# Minibinder mutations against a SmpA/OmlA domain lipoprotein

The target is a lipoprotein SmpA/OmlA domain-containing protein from Nitrospirota.

Target sequence: MTMIKTIRCLSGIGVLALMAGCASMPTLEQQEQLVQANNLVLDQITTRAVVNAWGKPPLYHSEFSYFFVMPDFRVIPRSRVGTGEAPKGWKAGVHAGEGVYFAYPDRGWLLVFLDDRLAYKEELKAEELRALAKSWAYEDRFKTRLDEAPRP

Starting binder sequence: ELRREYREARDAFIDAFNTVFAELLGKGVDTPEELFDLVEAGLSDHPDIKALRKMKKKAERLYEEVRRAQ

Computed backbone of the complex, before any changes:
């Protein structure tokens, strides 16, 4: 039940409960702990925290991005066909801004940030992540960063 | 200053888009992607969709200016 779950979340979530809805943005260290625990909380995690916890993403892209918030409040970045939760407070329609795309093939994650806040996450197979990154490779910035990415 | 102008243009587009989407929902537009595609195509005579296209281009232009100044 929603009320009971909300109450139990507040009472049962030590440091992590602050991140779920009662407090300000978590500290960088708290964000890193969430990432290390594979608890990728939307709107609570920055690119720096992911880099600090997992290292530089092997596959990287950035662009001005549009995220569609469907009437059922799922978010789909325009450059992706997929579904995910919307960050809290997003209304049905569009959100837009500086999009940053991290792909970690060995971890199976696509992470998409809007204005340095995690806005979308999708678990994908390594081959799917590499295929997605090939579509990024024709952009000057992404191509340059692929050449600089650390080797797996 | 430039970053403020970008944020203002971005937010104006978001607010206007979501207002138009709410007005057109169920009247030829069922998803925000459908409205976005109408805005991008630039073929609609609907004045609100034309205005959204101008606002979208402004926000994109200002974003590129911010990026280049970095």
């Amino acid at each position: 039940m929603t009320m009971i779950k909300t109450i139990r979340c507040l009472s049962g979530i030590g440091v992590l409960a602050l991140m779920a809805g009662c407090a300000s943005m978590p500290t960088l260290e708290q964000q890193e702990q969430l990432v290390q625990a594979n608890n990728l909380v939307l709107d609570q995690i920055t690119t720096r925290a992911v880099v600090n916890a997992w290292g530089k993403p092997p596959l990287y892209h950035s662009e001005f991005s549009y995220f569609f918030v469907m009437p059922d409040f799922r978010v789909i970045p325009r450059s992706r066909v997929g579904t995910g939760e919307a960050p809290k407070g997003w209304k049905a329609g569009v959100h837009a801004g500086e999009g940053v795309y991290f792909a970690y093939p060995d971890r199976g994650w696509l992470l998409v940030f809007l204005d340095d806040r995690l806005a979308y996450k999708e678990e994908l197979k390594a081959e799917e992540l590499r295929a997605l990154a090939k579509s990024w490779a024709y952009e000057d910035r992404f191509k340059t960063r692929l050449d600089e990415a650390p080797r797996p | 200053e430039l970053r403020r102008e970008y944020r203002e243009a971005r937010d104006a587009f978001i607010d206007a888009f979501n207002t138009v989407f709410a007005e057109l929902l169920g009247k030829g537009v069922d998803t925000p992607e459908e409205l976005f595609d109408l805005v991008e195509a630039g073929l609609s005579d609907h004045p609100d969709i034309k205005a959204l296209r101008k606002m979208k281009k402004k926000a994109e232009r200002l974003y590129e200016e911010v990026r280049r100044a970095q």

All structures here are computed, as is every judgement of whether binding rises, falls or holds; nothing is measured.

## Ile14Ala + Lys56Met

The first trial, Ile14Ala + Lys56Met, is predicted to impair binding relative to the starting design, which remains the baseline. In the binder's first helix, Ile14 rests against target His95 and Ala96, whereas alanine only grazes target Val94. In the third helix, Met56 keeps the lysine's contact with target Tyr66. Lost packing at position 14 is a plausible cause, though neither mutation is tested alone.

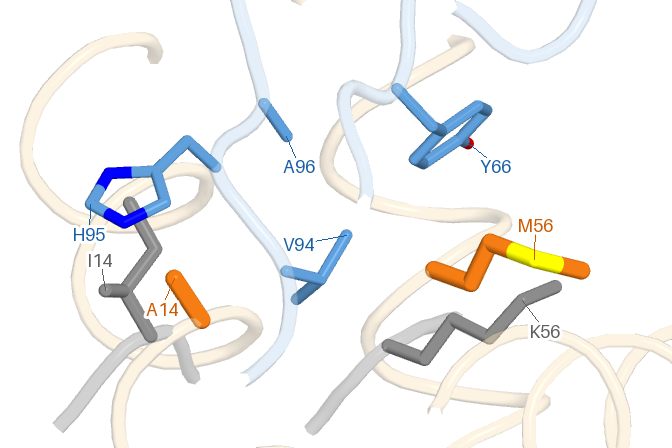
Ile14Ala + Lys56Met near target Tyr66, Val94, His95 and Ala96, with old side chains gray, new ones orange and target residues blue. Only one of the repeated predictions is pictured each time, with dashes for its possible hydrogen bonds; only those that persist from model to model count as bonds in the text.

## Phe17Leu + Glu33Ile

Phe17Leu + Glu33Ile comes out behind in the prediction. Leu17, in helix 1, keeps the ring's contact with target Val94 but not Gly93. Ile33, in helix 2, adds target Arg78 and Val81 to the glutamate's contact with Phe68. However, the binder shifts and its Asn18 loses a hydrogen bond to the backbone of target Val94, which the added packing may not repay.

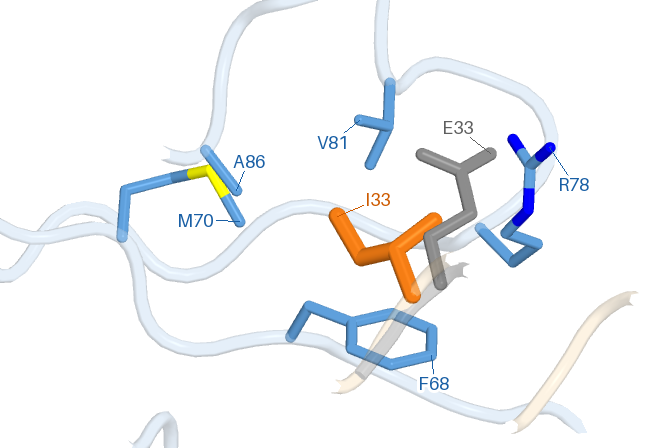
Glu33Ile near target Phe68, Arg78 and Val81, with the old binder superposed on the new pose.

## Arg10His + Phe13Val

Arg10His + Phe13Val gives a large predicted loss, and the binder cannot be placed reliably. In the baseline's first helix, Arg10 touches target Ala96 and forms a salt bridge with Asp115, while Phe13 meets target Tyr66. Histidine is shorter and mostly uncharged, and valine is small and poorly suited to helices, so either could be responsible.

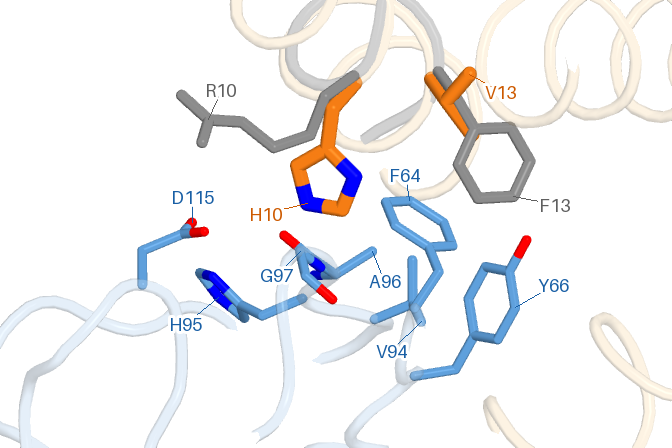
Arg10His + Phe13Val overlaid on the earlier pose, near target Tyr66, Ala96 and Asp115.

## Arg10Lys + Lys56Met

With Arg10Lys + Lys56Met, the modelled interface improves, and this design becomes the baseline. Lys10 preserves the contacts with target Asp115 and Ala96 and also reaches Phe64, pairing a charged tip with a nonpolar stem. Met56 lies against target Tyr66 as lysine did, without bringing a charge to the ring. Binder Arg3 gains a salt bridge to target Glu98, while binder Asp37 loses its bridge to Arg78. The credit cannot be divided between the mutations.

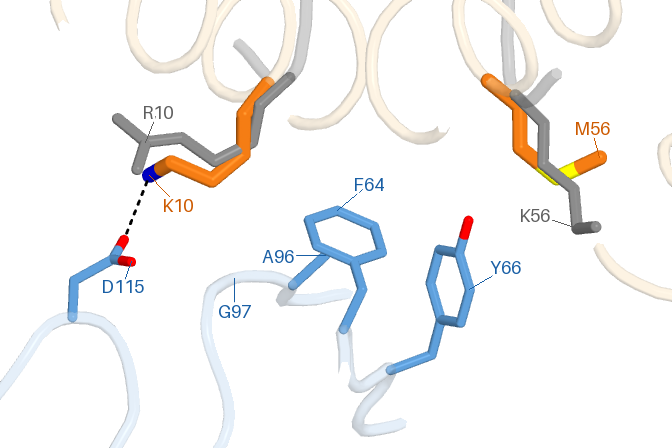
Arg10Lys + Lys56Met beside target Phe64, Tyr66, Ala96 and Asp115.

## Ile14Val + Asn18Leu

Ile14Val + Asn18Leu makes the binder much less likely to bind, by the model. Val14 gives up isoleucine's packing against target His95 and Ala96 for glancing contact with Val94 and Ala96. Leu18, a helical turn away, still touches target Gly93, but its side chain cannot replace asparagine's hydrogen bond to the Val94 backbone. The binder moves, suggesting that this pair helps position helix 1 along the target strand.

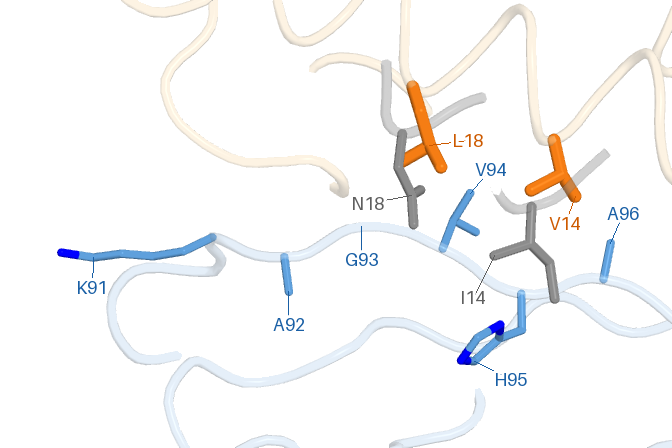
Ile14Val + Asn18Leu along target Gly93, Val94, His95 and Ala96.

## Asn18Tyr + Thr31Phe

Asn18Tyr + Thr31Phe falls far behind in the prediction. Tyr18 still hydrogen-bonds to the backbone of target Val94 but leaves Gly93. In the loop before helix 2, Phe31 meets target Trp90 where threonine met Met70. The binder shifts, and its Phe13 and Phe17 lose target Tyr66 and Gly93, respectively. The added bulk may displace helix 1 despite the surviving hydrogen bond.

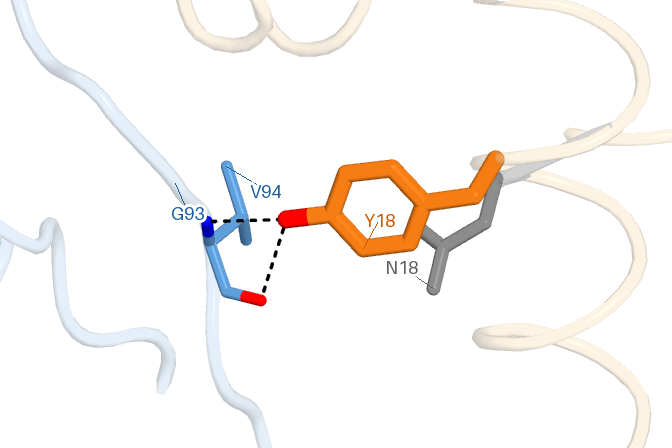
Asn18Tyr near target Gly93 and Val94, with the old binder superposed on the new pose.

## Ile14Leu + Phe36Ser

Ile14Leu + Phe36Ser is predicted to impair binding severely, leaving no dependable bound structure. Phe36, in helix 2, normally sits among target Tyr66, Phe68 and Arg78, a space that small, polar serine is unlikely to fill. Leucine also changes the branching of the side chain facing target His95 and Ala96, so the loss cannot be assigned to position 36 alone.

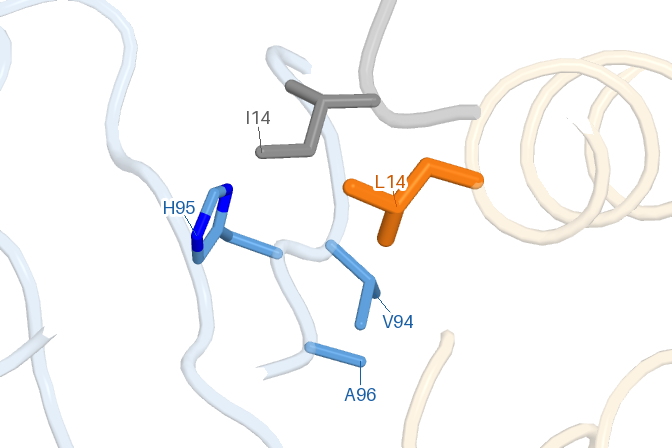
Ile14Leu beside target Val94, His95 and Ala96.

## Arg3Gln + Phe21Tyr

Arg3Gln + Phe21Tyr leaves predicted binding about level and is not carried forward. Gln3, near the start of helix 1, drops the salt bridge to target Glu98. Tyr21 retains target Gly93 but loses phenylalanine's contacts with Pro71 and Ala92. The contacts do not explain why these losses cost so little, but the Arg3 bridge appears dispensable.

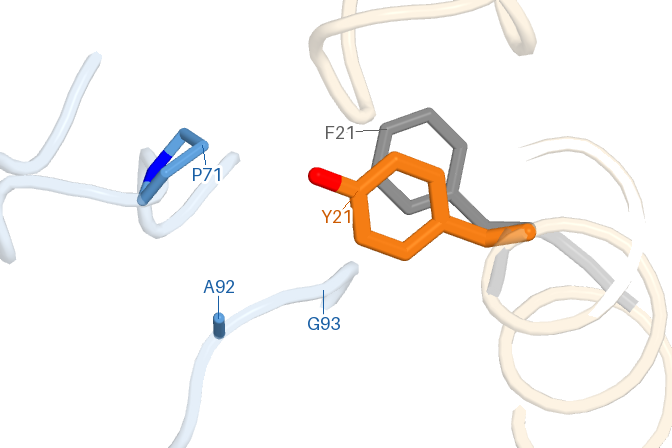
Phe21Tyr near target Pro71, Ala92 and Gly93.

## Thr31Asp + Pro32Ala

Thr31Asp + Pro32Ala yields a predicted gain and becomes the baseline. Both positions leave target Met70, and position 32 also leaves Phe68. Asp31 now lies against target Trp90 and Lys91 and hydrogen-bonds to the Lys91 backbone. Ala32, at the start of helix 2, keeps target Gly93 and forms a backbone-to-backbone hydrogen bond with Lys91.

Binder Phe21 and Leu25 also gain packing on target Trp90, and binder Asp30 gains a backbone hydrogen bond to it. Alanine has the backbone NH that proline lacks, which plausibly helps the pair engage this target loop.

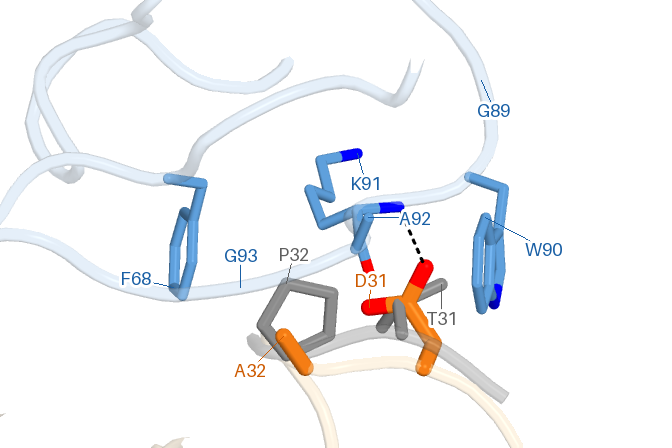
Thr31Asp + Pro32Ala near target Trp90, Lys91 and Gly93, with the old binder superposed on the new pose.

## Asp31Ser + Ala32Pro

With Asp31Ser + Ala32Pro, the modelled interface deteriorates. The binder shifts, Pro32 returns to target Phe68 and Met70, and Ser31 only brushes Met70. The hydrogen bonds to target Lys91 disappear, along with the neighbouring contacts to Trp90. This near reversal supports the inference that engaging the target loop is worth more than proline's packing.

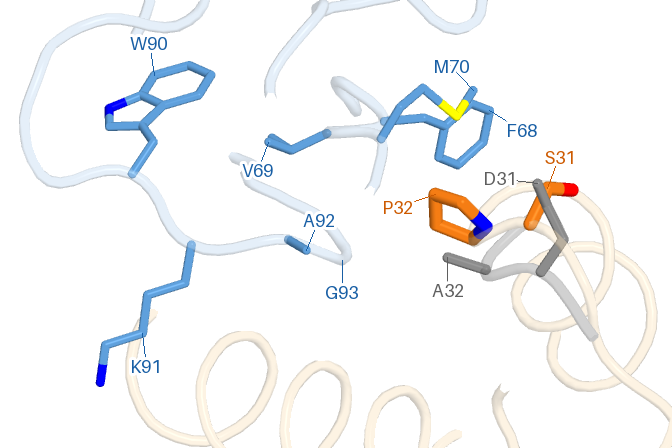
Asp31Ser + Ala32Pro near target Phe68, Met70, Trp90 and Lys91.

## Arg67His + Arg68Leu

Arg67His + Arg68Leu makes no clear difference in the prediction, so the baseline stands. Neither arginine, at the end of helix 3, has a persistent target contact. His67 gains a hydrogen bond to target Glu98 and touches Arg141, while Leu68 stays out of the interface. Such peripheral contacts may add little because water competes for them.

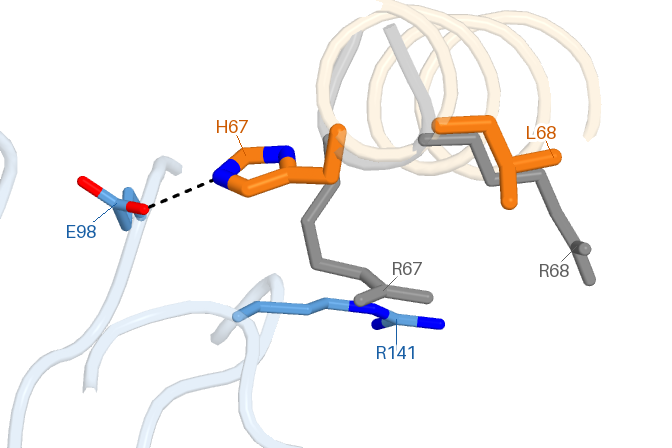
Arg67His + Arg68Leu with target Glu98 and Arg141, the old binder superposed on the new pose.

## Lys10His + Glu40Pro

Lys10His + Glu40Pro produces a large predicted loss, with no trustworthy placement of the binder. The mutations remove the charged partners of target Asp115 and Arg78 at positions 10 and 40, respectively, and proline probably distorts helix 2 as well. Both His10 variants fare badly, but each carries another potentially disruptive mutation.

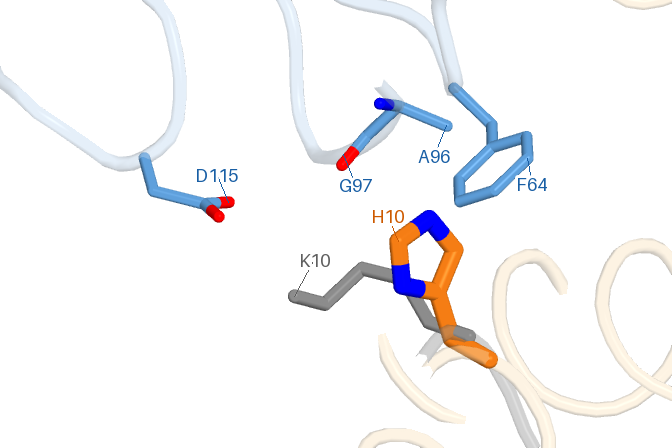
Lys10His overlaid on the earlier pose, near target Phe64, Ala96 and Asp115.

## Ile14Tyr + Asn18Tyr

Ile14Tyr + Asn18Tyr is far less likely to bind, by the model, and its position on the target is uncertain. Large rings replace the isoleucine against target His95 and Ala96 and the asparagine bonded to the Val94 backbone. Helix 1 runs close to the strand here, so crowding is a reasonable explanation.

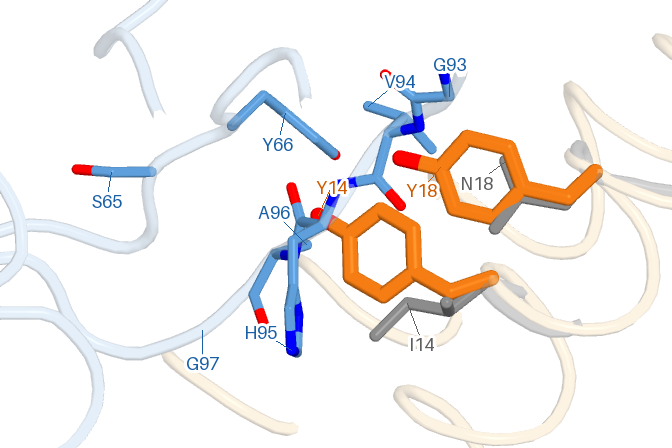
Ile14Tyr + Asn18Tyr overlaid on the earlier pose, along target Gly93, Val94, His95 and Ala96.

## Asp31Ser + Arg67Lys

Asp31Ser + Arg67Lys is predicted to impair binding. Ser31 keeps none of aspartate's contacts with target Trp90 and Lys91, and binder Leu25 also loses Trp90. Lys67 adds a hydrogen bond to target Ser62 where arginine had no lasting partner. Position 67 has already tolerated a change, so suspicion falls on Ser31, suggesting that Ala32 alone does not secure the loop.

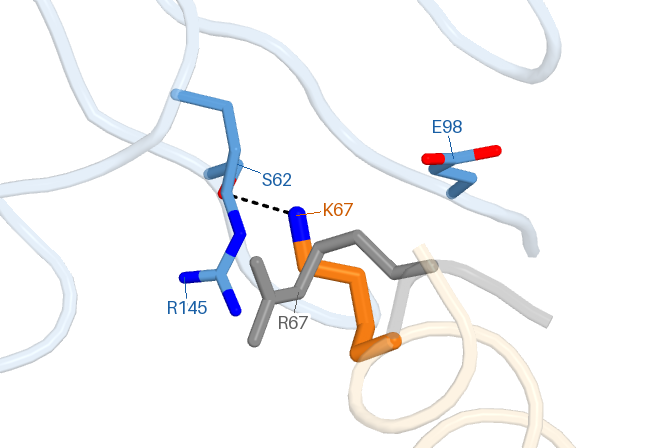
Arg67Lys near target Ser62, Glu98 and Arg145.

## Phe13Leu + Glu40Asp

Phe13Leu + Glu40Asp roughly preserves predicted binding and is not adopted. Leu13 packs against target Phe64 instead of Tyr66, and Asp40 maintains the salt bridge with target Arg78, although binder Asp37 loses its own. A sizeable hydrophobic residue at 13 and an acid at 40 appear sufficient.

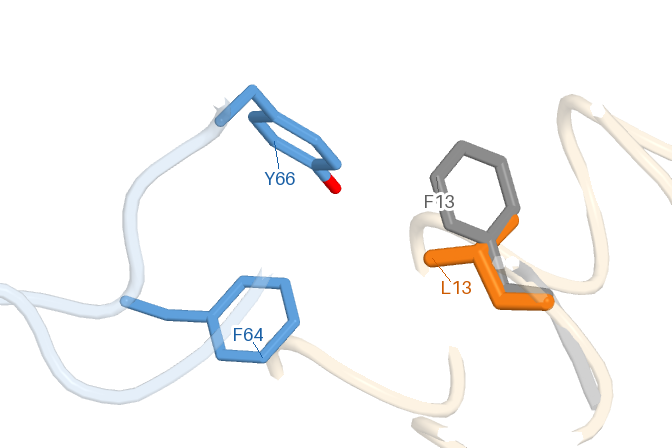
Phe13Leu beside target Phe64 and Tyr66, with the old binder superposed on the new pose.

## Phe36Trp + Arg67Leu

With Phe36Trp + Arg67Leu, the modelled interface deteriorates sharply. Trp36 keeps target Tyr66 and Phe68 but exchanges Arg78 for Val94. The binder is displaced, and its Glu60 no longer packs against target Tyr66. Leu67, like the arginine, makes no stable contact, so the larger ring at 36 is the likelier cause.

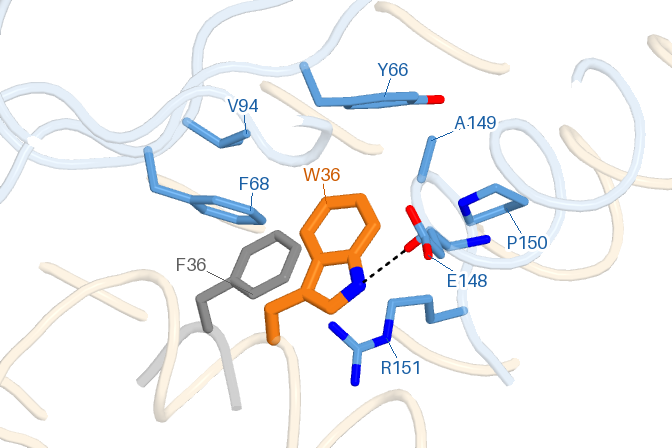
Phe36Trp among target Tyr66, Phe68 and Val94.

## Phe17Asp + Ala32Phe

Phe17Asp + Ala32Phe comes out far behind in the prediction, without a credible bound arrangement. Aspartate puts a charge where phenylalanine covered hydrophobic target Val94. Phe32 brings a bulky ring to where alanine sits close against target Lys91 and Gly93. Either the buried charge or the crowding could account for the result.

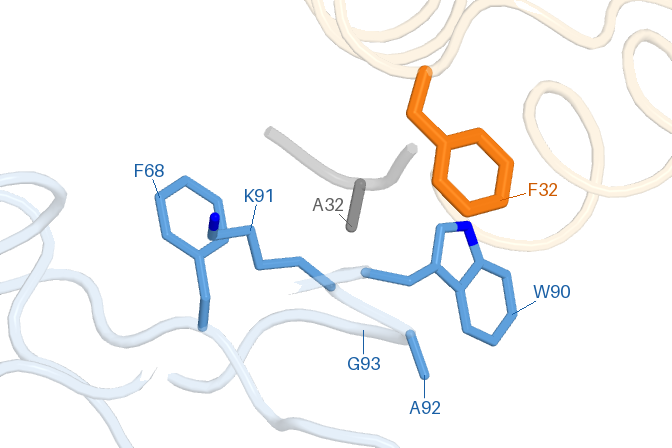
Ala32Phe overlaid on the earlier pose, near target Phe68, Lys91 and Gly93.

## Leu25Val + Glu60Leu

Leu25Val + Glu60Leu is about neutral in the prediction, and the baseline is retained. The shorter Val25, in the binder's loop, makes only light contact with target Trp90. Leu60, in helix 3, keeps target Phe64 but loses glutamate's packing and hydrogen bond with Tyr66. Those interactions seem dispensable, though leucine's nonpolar contact may offset their loss.

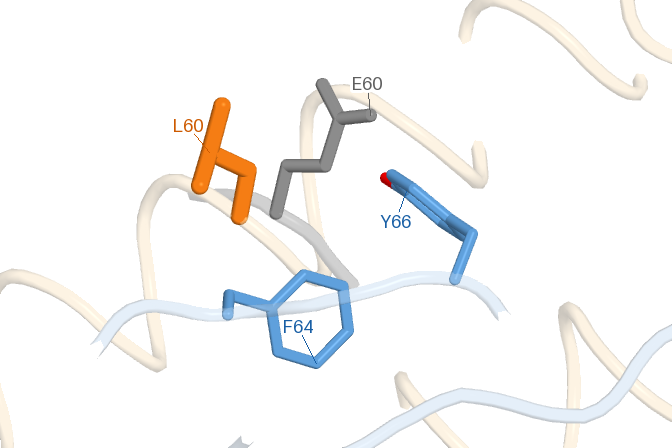
Glu60Leu beside target Phe64 and Tyr66.

## Asp31Thr + Phe36Trp

Asp31Thr + Phe36Trp results in a predicted loss. Trp36 here keeps target Tyr66, Phe68 and Arg78, but the binder shifts and Thr31 meets target Ala86 instead of Trp90 and Lys91. Binder Asp30 and Ala32 lose their backbone hydrogen bonds to that loop. Either losing the aspartate or enlarging the ring could have pulled them away.

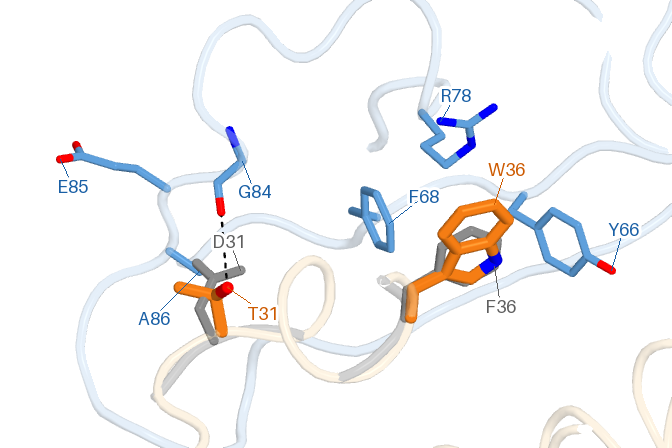
Asp31Thr + Phe36Trp near target Tyr66, Phe68, Arg78 and Ala86, with the old binder superposed on the new pose.

## The resulting design

The best design carries Arg10Lys + Thr31Asp + Pro32Ala + Lys56Met. It comes out far ahead of the start in the prediction, with a confidently modelled interface.

Final binder sequence: ELRREYREAKDAFIDAFNTVFAELLGKGVDDAEELFDLVEAGLSDHPDIKALRKMMKKAERLYEEVRRAQ

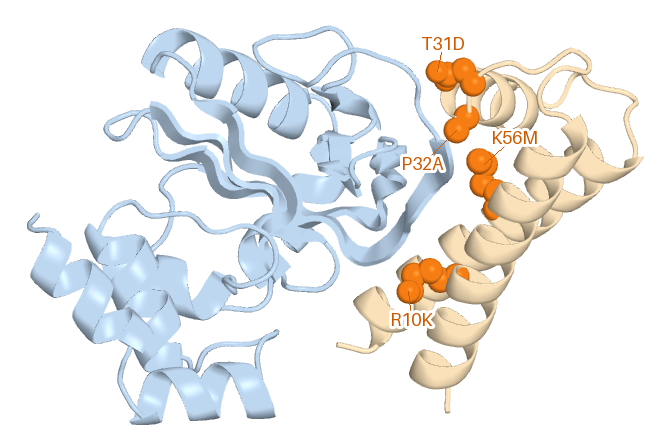
The final complex, with the target pale blue, the binder pale orange and side chains that differ from the start as orange spheres.

## What the predictions favor

Along the target strand from Gly93 to Ala96, the predictions favor binder Phe17, Ile14 and Asn18, combining close hydrophobic packing with a hydrogen bond to the target backbone. Every variant replacing one of them falls behind, though always alongside another mutation. Position 10 suits a long, positively charged side chain that reaches target Asp115.

The target's aromatic surface of Phe64, Tyr66 and Phe68 favors nonpolar cover: phenylalanine at binder position 36, phenylalanine or leucine at 13, and methionine at 56 in company with Lys10. Binder Tyr6 and Tyr63 also cover target Phe64 but remain untested. Target Arg78 pairs with either acid at binder position 40.

At target Trp90 and Lys91, the predictions favor binder Asp31 followed by a small residue with a free backbone NH, here Ala32. Binder positions 3, 21, 25, 60, 67 and 68 tolerate some change.

The modelled results argue against histidine at 10, bulky rings at 14, 18, 31 or 32, a charge at 17, serine or tryptophan at 36, and proline at 32 or 40.